Designing a minibinder against a Cellvibrio metal-binding protein

The target is a periplasmic metal-binding protein-related protein from Cellvibrio, or possibly one domain of it.

Target sequence: MTTLLVKNMTCGSCARHITQAVKALDPDAQLTIDIPARKVSIDSTQPVGDLVKAIEAVDYEVAVASE

Starting binder, 84 residues: SMSKEELIREVVRIARDEFRDGYSPKVLARFSRAALPLLERLGLSNEKIVEFMDRVEEIFASKGDKVTEEMREEVERILRELLQ

Computed backbone of the complex, before any changes:
């Protein structure tokens, strides 16, 4: 379980694009998204660095990687 | 330091510039990145930032390829409404 702060995730469409990017990397990933808090929690076997790269590739800024 | 009115004008300018050539998911992400610090300096709660961004997306996703004066005025109206 990895929790990321995504600084410019400010709307429902933002969250959907982030979800799509993560699922493209790991189709089995499970995500919990809190848009006002700008937090994305990801249950995935992928390394956290690869999850971050996937999100950044669609122009979202990851501020904090944890867990 | 920027006044409230300067911050509002800057958010509207960024929307006009980013959406100038049409809507896409990447344009929305870029607008969000550029506008967010200004929205925070204006004092909007996180929930109101989400509302603003959802309504802005609706304007530009549904209105075609061209930013119009009416779209710019609508962005400003929404922002002022949320600042009340």
């Amino acid at each position: 379980m990895t929790t990321l702060l995504v600084k410019n995730m400010t709307c429902g469409s933002c969250a959907r694009h982030i979800t799509q990017a993560v699922k493209a990397l790991d189709p089995d990933a499970q995500l919990t998204i809190d848009i006002p808090a700008r937090k994305v929690s990801i249950d995935s076997t992928q390394p956290v660095g690869d999850l971050v790269k996937a999100i950044e590739a669609v122009d979202y800024e990851v501020a904090v990687a944890s867990e | 330091s920027m006044s409230k009115e300067e911050l509002i004008r800057e958010v509207v300018r960024i929307a006009r510039d980013e959406f100038r050539d049409g809507y896409s998911p990447k344009v929305l992400a870029r607008f969000s990145r550029a506008a967010l610090p200004l929205l925070e300096r204006l004092g909007l709660s996180n929930e109101k930032i989400v509302e603003f961004m959802d309504r802005v997306e609706e304007i530009f996703a549904s209105k075609g390829d061209k930013v119009t004066e009416e779209m710019r005025e609508e962005v400003e109206r929404i922002l002022r409404e949320l600042l009340q």

The target's site includes the stretch from Asn8 to Cys14, along with His17, Ile35, Pro36, Arg38, Asp59 and Tyr60. The binder faces it with its second and third helices. All structures and binding outcomes here are computed, not measured. Each trial mutates the working design, the best binder so far.

1. The mutations p.Pro25Gln, p.Met53Thr and p.Glu57Arg replace residues touching target His17, Thr10 and Ser13, respectively. Carrying them, the binder is predicted to be greatly impaired, and the starting design stays. No reliable bound arrangement emerges, so no single mutation can be blamed.

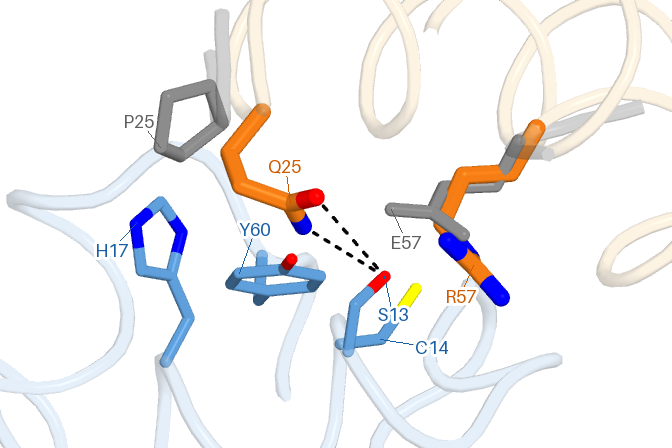
Mutations p.Pro25Gln and p.Glu57Arg near target Ser13 and His17, with old side chains gray, new ones orange and target residues blue. Dashes in these pictures mark polar contacts in a single prediction; only those that persist from model to model count as bonds in the text.

2. Next come p.Ser32Glu, p.Arg33Tyr and p.Asn46Val. Binder Ser32 hydrogen-bonds to target Asn8 and Thr10, Arg33 rests on Asn8, and Asn46 bonds to Pro36 and Arg38. The set leaves a much weaker predicted binder, with no dependable placement on the target. Disrupted hydrogen bonding is a plausible cause.

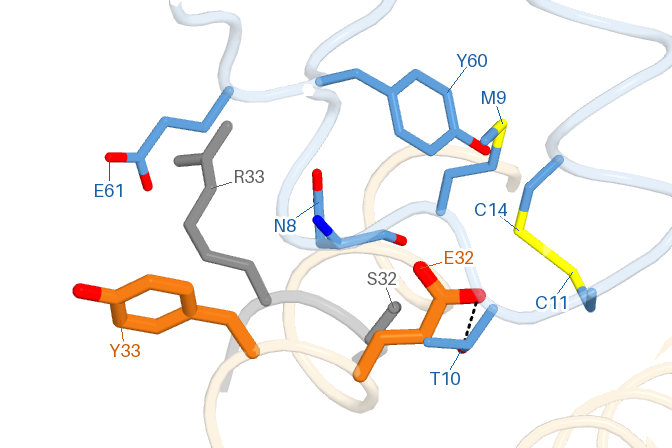
Mutations p.Ser32Glu and p.Arg33Tyr near target Asn8, Thr10 and Glu61.

3. With p.Glu47Arg, which reverses a third-helix charge lying against target Pro36, the binder is expected to bind about as tightly. Arg47 makes no lasting contact, suggesting that the original one matters little. The mutation is not kept.

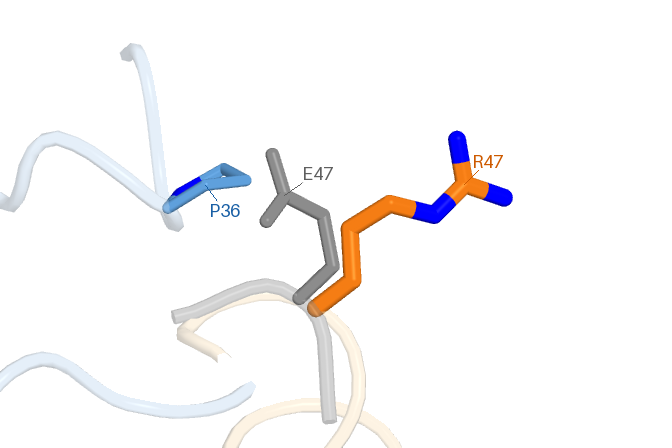
Mutation p.Glu47Arg near target Pro36.

4. The set p.Asn46Asp, p.Glu47Ala and p.Val50Ile changes three residues touching target Pro36. It is predicted to underperform the working design. Asp46 forms a salt bridge with target Arg38 but loses the bond to Pro36's backbone, and binder Leu28 leaves the target's cysteines. Aspartate lacks asparagine's hydrogen-bond donor, which may contribute.

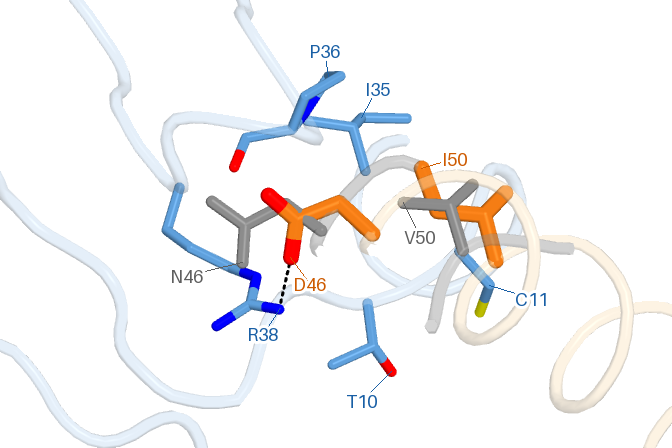
Mutations p.Val50Ile and p.Asn46Asp near target Ile35, Pro36 and Arg38.

5. The mutation p.Ala29Ile enlarges a second-helix residue that nestles against target Asp59 and Tyr60 and bonds through its backbone to Asn8. In predicted binding, this makes the binder inferior. That hydrogen bond disappears, as does some packing by binder Pro25, Lys26 and Leu28. The branched side chain probably props the helix away.

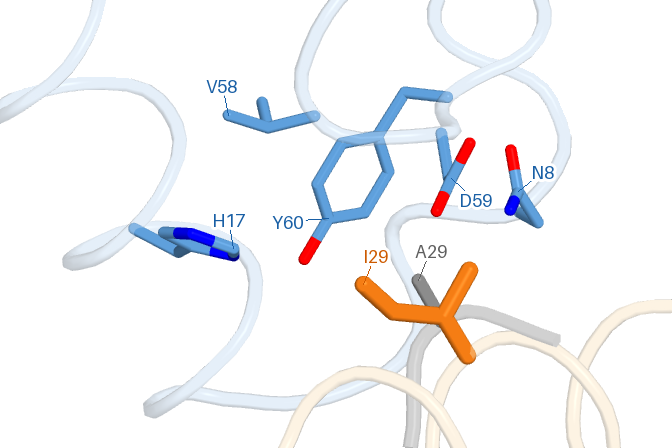
Mutation p.Ala29Ile near target Asn8, Asp59 and Tyr60.

6. Here p.Lys26His, p.Leu28Thr and p.Asp54Gly alter, respectively, a salt bridge to target Asp59, packing against Cys11 and Cys14, and a bond to Gly12's backbone. Carrying them, the binder is impaired in modelled binding. His26 hydrogen-bonds to Asp59, while Thr28 and Gly54 only graze the target. Poorer coverage of the cysteines may be the cost.

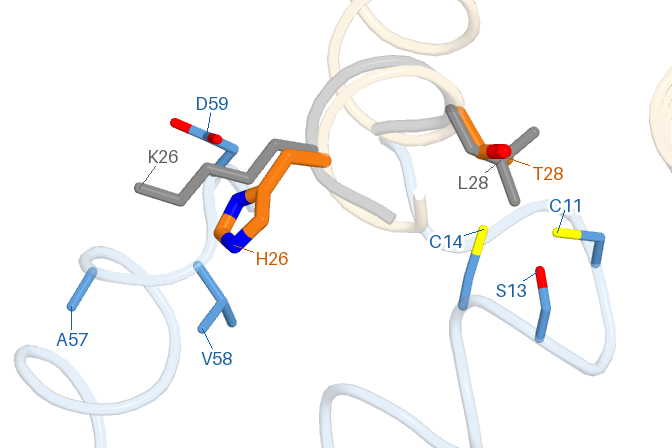
Mutations p.Lys26His and p.Leu28Thr near target Cys11, Cys14 and Asp59.

7. The mutation p.Glu57Asp shortens a third-helix side chain that touches and hydrogen-bonds to target Ser13. It leaves a much stronger predicted binder, which becomes the working design. Asp57 keeps the bond, and binder Leu28 now also reaches Ser13. The same carboxylate on a shorter stem probably permits a closer fit.

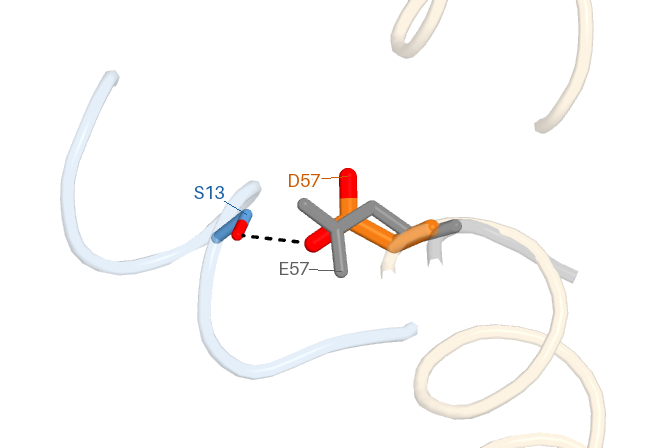
Mutation p.Glu57Asp near target Ser13.

8. This trial combines p.Arg16Met, outside the interface, with p.Val50Ile, against target Ile35 and Pro36, and p.Asp54Asn, against Cys11 and Gly12. The binder is expected to bind about as tightly, and the set is not kept. Ile50 and Asn54 preserve their predecessors' contacts. Binder Arg30 reaches target Asp59 while binder Leu36 and Glu40 release target Arg38, perhaps an even exchange.

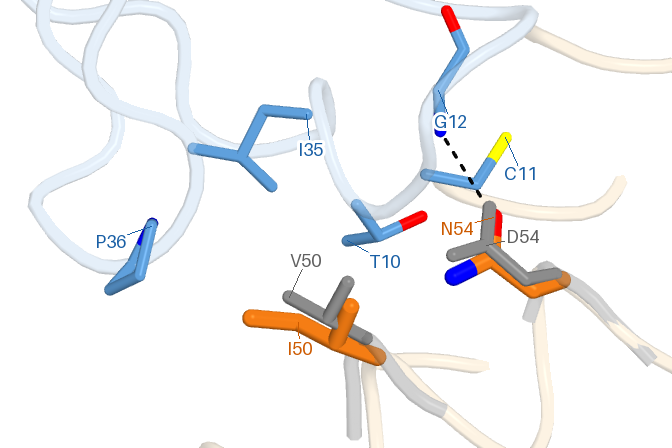
Mutations p.Val50Ile and p.Asp54Asn near target Cys11, Gly12, Ile35 and Pro36.

9. Now p.Val50Ile and p.Asp54Asn accompany p.Val27Ala, at a second-helix position with no stable target contact. The set is predicted to outperform the working design and is carried forward. Binder Arg30 gains a salt bridge to target Asp59, although the bridge to target Arg38 is lost. Ala27 still makes no lasting contact. It may help indirectly, or Met16 may have masked a benefit of the shared pair in trial 8.

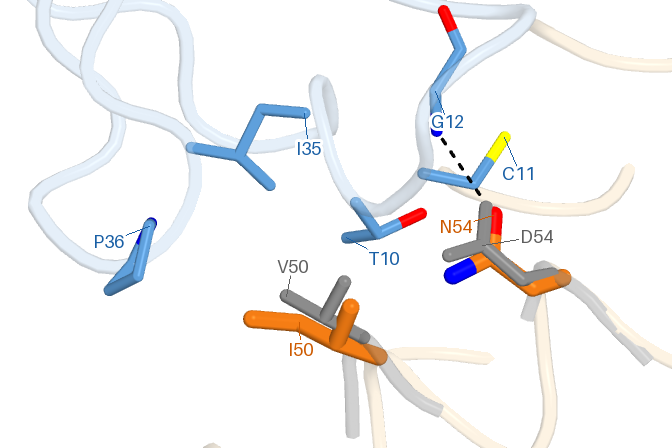
Mutations p.Val50Ile and p.Asp54Asn near target Thr10, Cys11, Gly12 and Ile35.

10. The mutations p.Lys26Gln, p.Ile50Ala and p.Asn54Asp change residues touching target Val58 and Asp59, Ile35 and Pro36, and Cys11 and Gly12, respectively. They make the binder far inferior in predicted binding. Gln26 keeps its packing and Asp54 adds bonds to target Ser13, but Ala50 touches only Cys11. Losing the hydrophobic contact with Ile35 and Pro36 plausibly outweighs the added bonds.

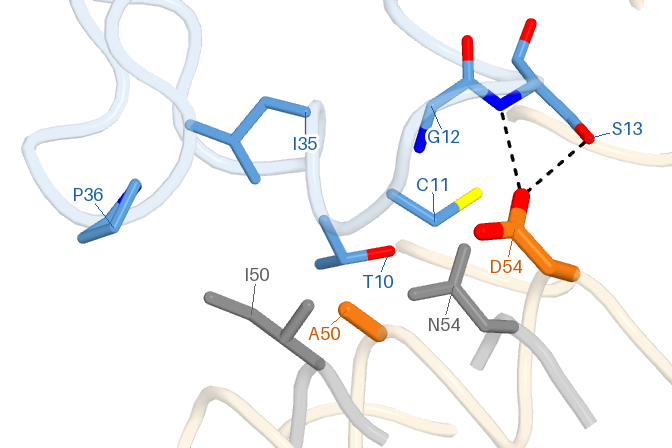
Mutations p.Asn54Asp and p.Ile50Ala near target Cys11, Ser13, Ile35 and Pro36.

11. The set p.Pro25Gln, p.Asn46Trp and p.Ile50His alters the contact with target His17 and those around Ile35, Pro36 and Arg38. Carrying it, the binder is computed to be severely impaired. Gln25 still meets His17, and Trp46 and His50 bond to the target backbone, but binder Lys26, Leu28 and Ser32 each lose packing. The bulky rings may disturb the second helix's seating.

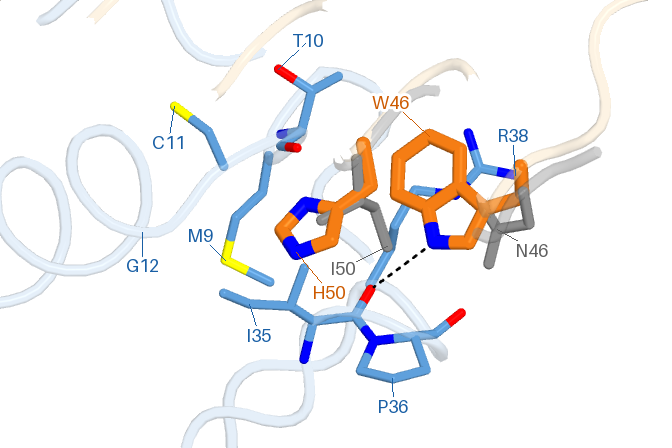
Mutations p.Asn46Trp and p.Ile50His near target Thr10, Ile35, Pro36 and Arg38.

12. Next, p.Pro25Thr, p.Ile49Leu and p.Ile50Leu replace residues that respectively touch target His17, brush Thr10 and Arg38, and cover Ile35 and Pro36. They leave a weaker predicted binder. Thr25 adds target Val58, and both leucines lie against Thr10, so the contacts do not explain the decline.

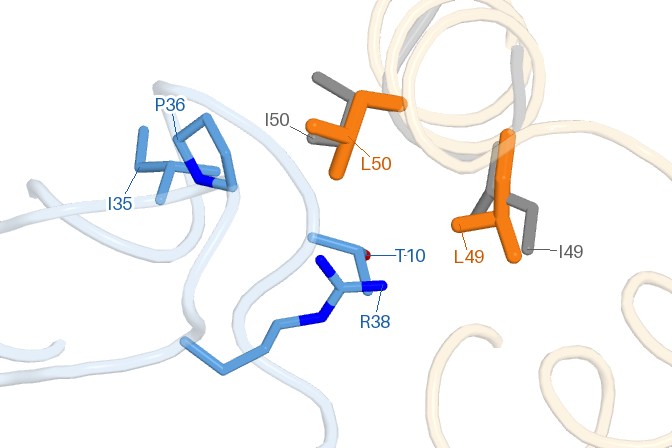
Mutations p.Ile50Leu and p.Ile49Leu near target Thr10, Ile35 and Pro36.

13. The mutations p.Arg30Thr, p.Ser32Asp and p.Ile50Val change the partners of target Asp59, of Asn8 and Thr10, and of Ile35 and Pro36. With them, the binder is expected to bind far less tightly. Thr30 loses Asp59, Asp32 bonds to Thr10 but no longer to Asn8's backbone, and Val50 loses Pro36. Any of these losses could contribute, despite new salt bridges elsewhere.

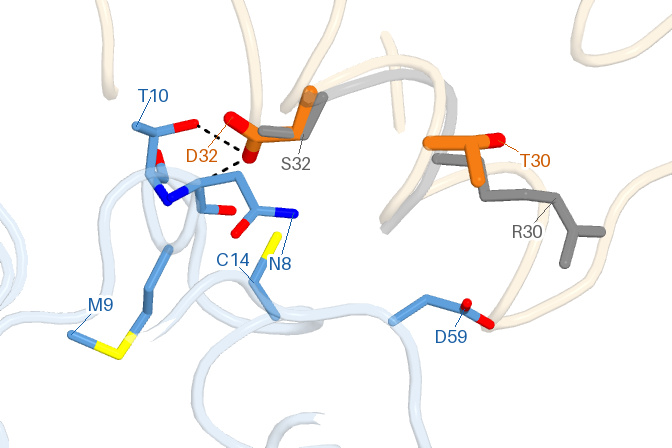
Mutations p.Ser32Asp and p.Arg30Thr near target Asn8, Thr10 and Asp59.

14. The mutation p.Ala29Asp puts a carboxylate where a methyl group meets target Asp59 and Tyr60. It is predicted to underperform the working design by a wide margin. Asp29 bonds to target His17 and Tyr60, but its backbone bond to Asn8 is gone. As with isoleucine, size is a likely problem, perhaps compounded by repulsion from Asp59.

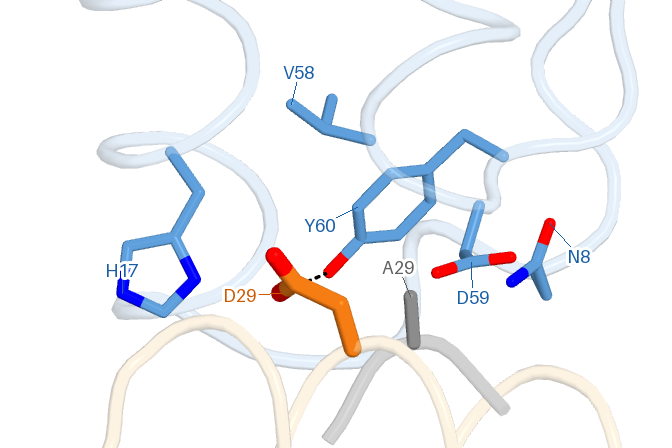
Mutation p.Ala29Asp near target His17, Asp59 and Tyr60.

15. On its own, p.Ser32Lys replaces the hydroxyl bonded to target Thr10 and the Asn8 backbone. In modelled binding, it makes the binder far inferior, and no convincing complex emerges. Together with the glutamate and aspartate variants, this suggests a snug polar spot unsuited to larger, charged side chains.

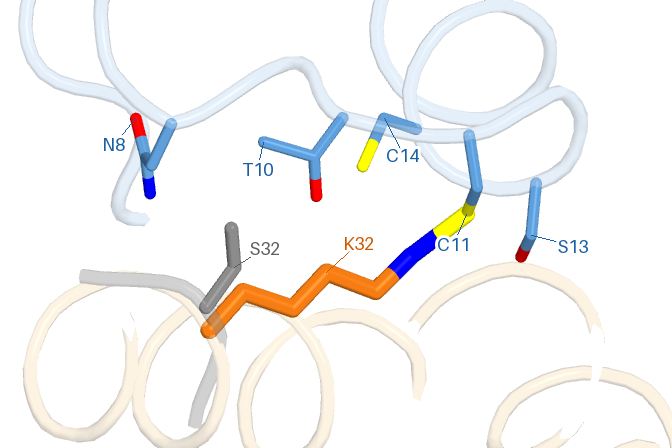
Mutation p.Ser32Lys near target Asn8 and Thr10.

16. Carrying p.Met53Gln, at a third-helix position resting on target Thr10, the binder is predicted to be impaired. Gln53 touches the same residue, so contacts alone give no explanation. A polar amide may tolerate burial less well than methionine's thioether.

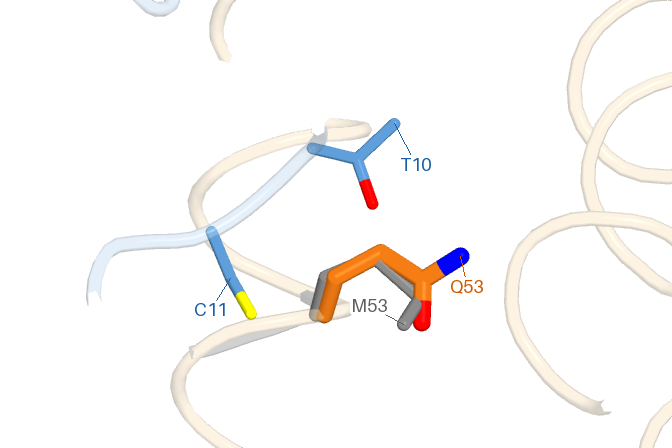
Mutation p.Met53Gln near target Thr10 and Cys11.

17. The mutation p.Asp57Leu exchanges the hydrogen-bond partner of target Ser13 for a hydrocarbon of similar shape. It leaves a much weaker predicted binder. Leu57 scarcely reaches Ser13, and binder Leu28 and Asn54 lose packing. Binder Tyr23 bonds to Ser13 instead, but apparently cannot replace the carboxylate.

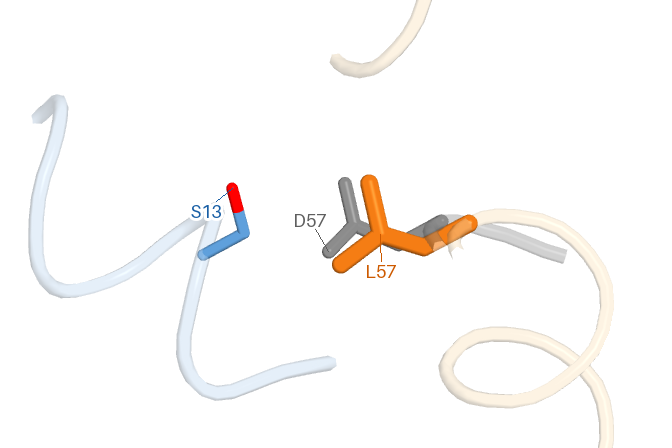
Mutation p.Asp57Leu near target Ser13.

The best design overall comes from trial 9. It carries p.Val27Ala, p.Val50Ile, p.Asp54Asn and p.Glu57Asp, and is predicted to bind far better than the start.

Final sequence: SMSKEELIREVVRIARDEFRDGYSPKALARFSRAALPLLERLGLSNEKIIEFMNRVDEIFASKGDKVTEEMREEVERILRELLQ

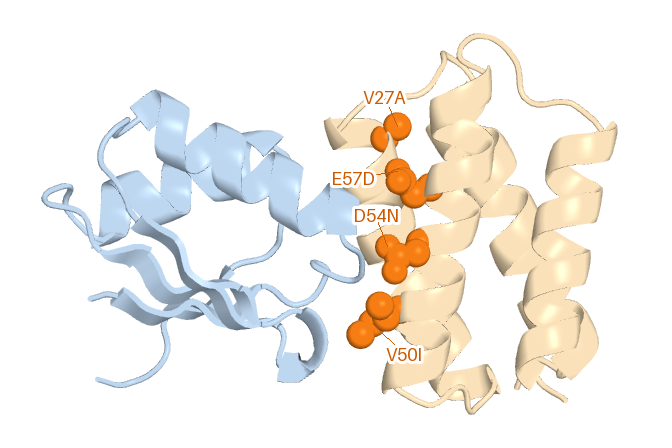
The whole final complex, with the target pale blue, the binder pale orange and side chains that differ from the start as orange spheres.

Against this target, the predictions favor short, closely fitted side chains at three binder positions: Asp57 bonding to target Ser13, Ser32 bonding to target Asn8 and Thr10, and Ala29 against target Asp59 and Tyr60. They also favor nonpolar Met53 over glutamine on target Thr10. Single mutations support each of these choices.

Less certainly, because the evidence comes from combined mutations, they favor binder Leu28 over the target's cysteines, isoleucine or valine at position 50 on target Ile35 and Pro36, asparagines at 46 and 54 bonding to the target backbone, and Arg30 paired with target Asp59. They disfavor bulk or charge at positions 29 and 32, leucine at 57, and extra contacts that come at the expense of the existing close fit.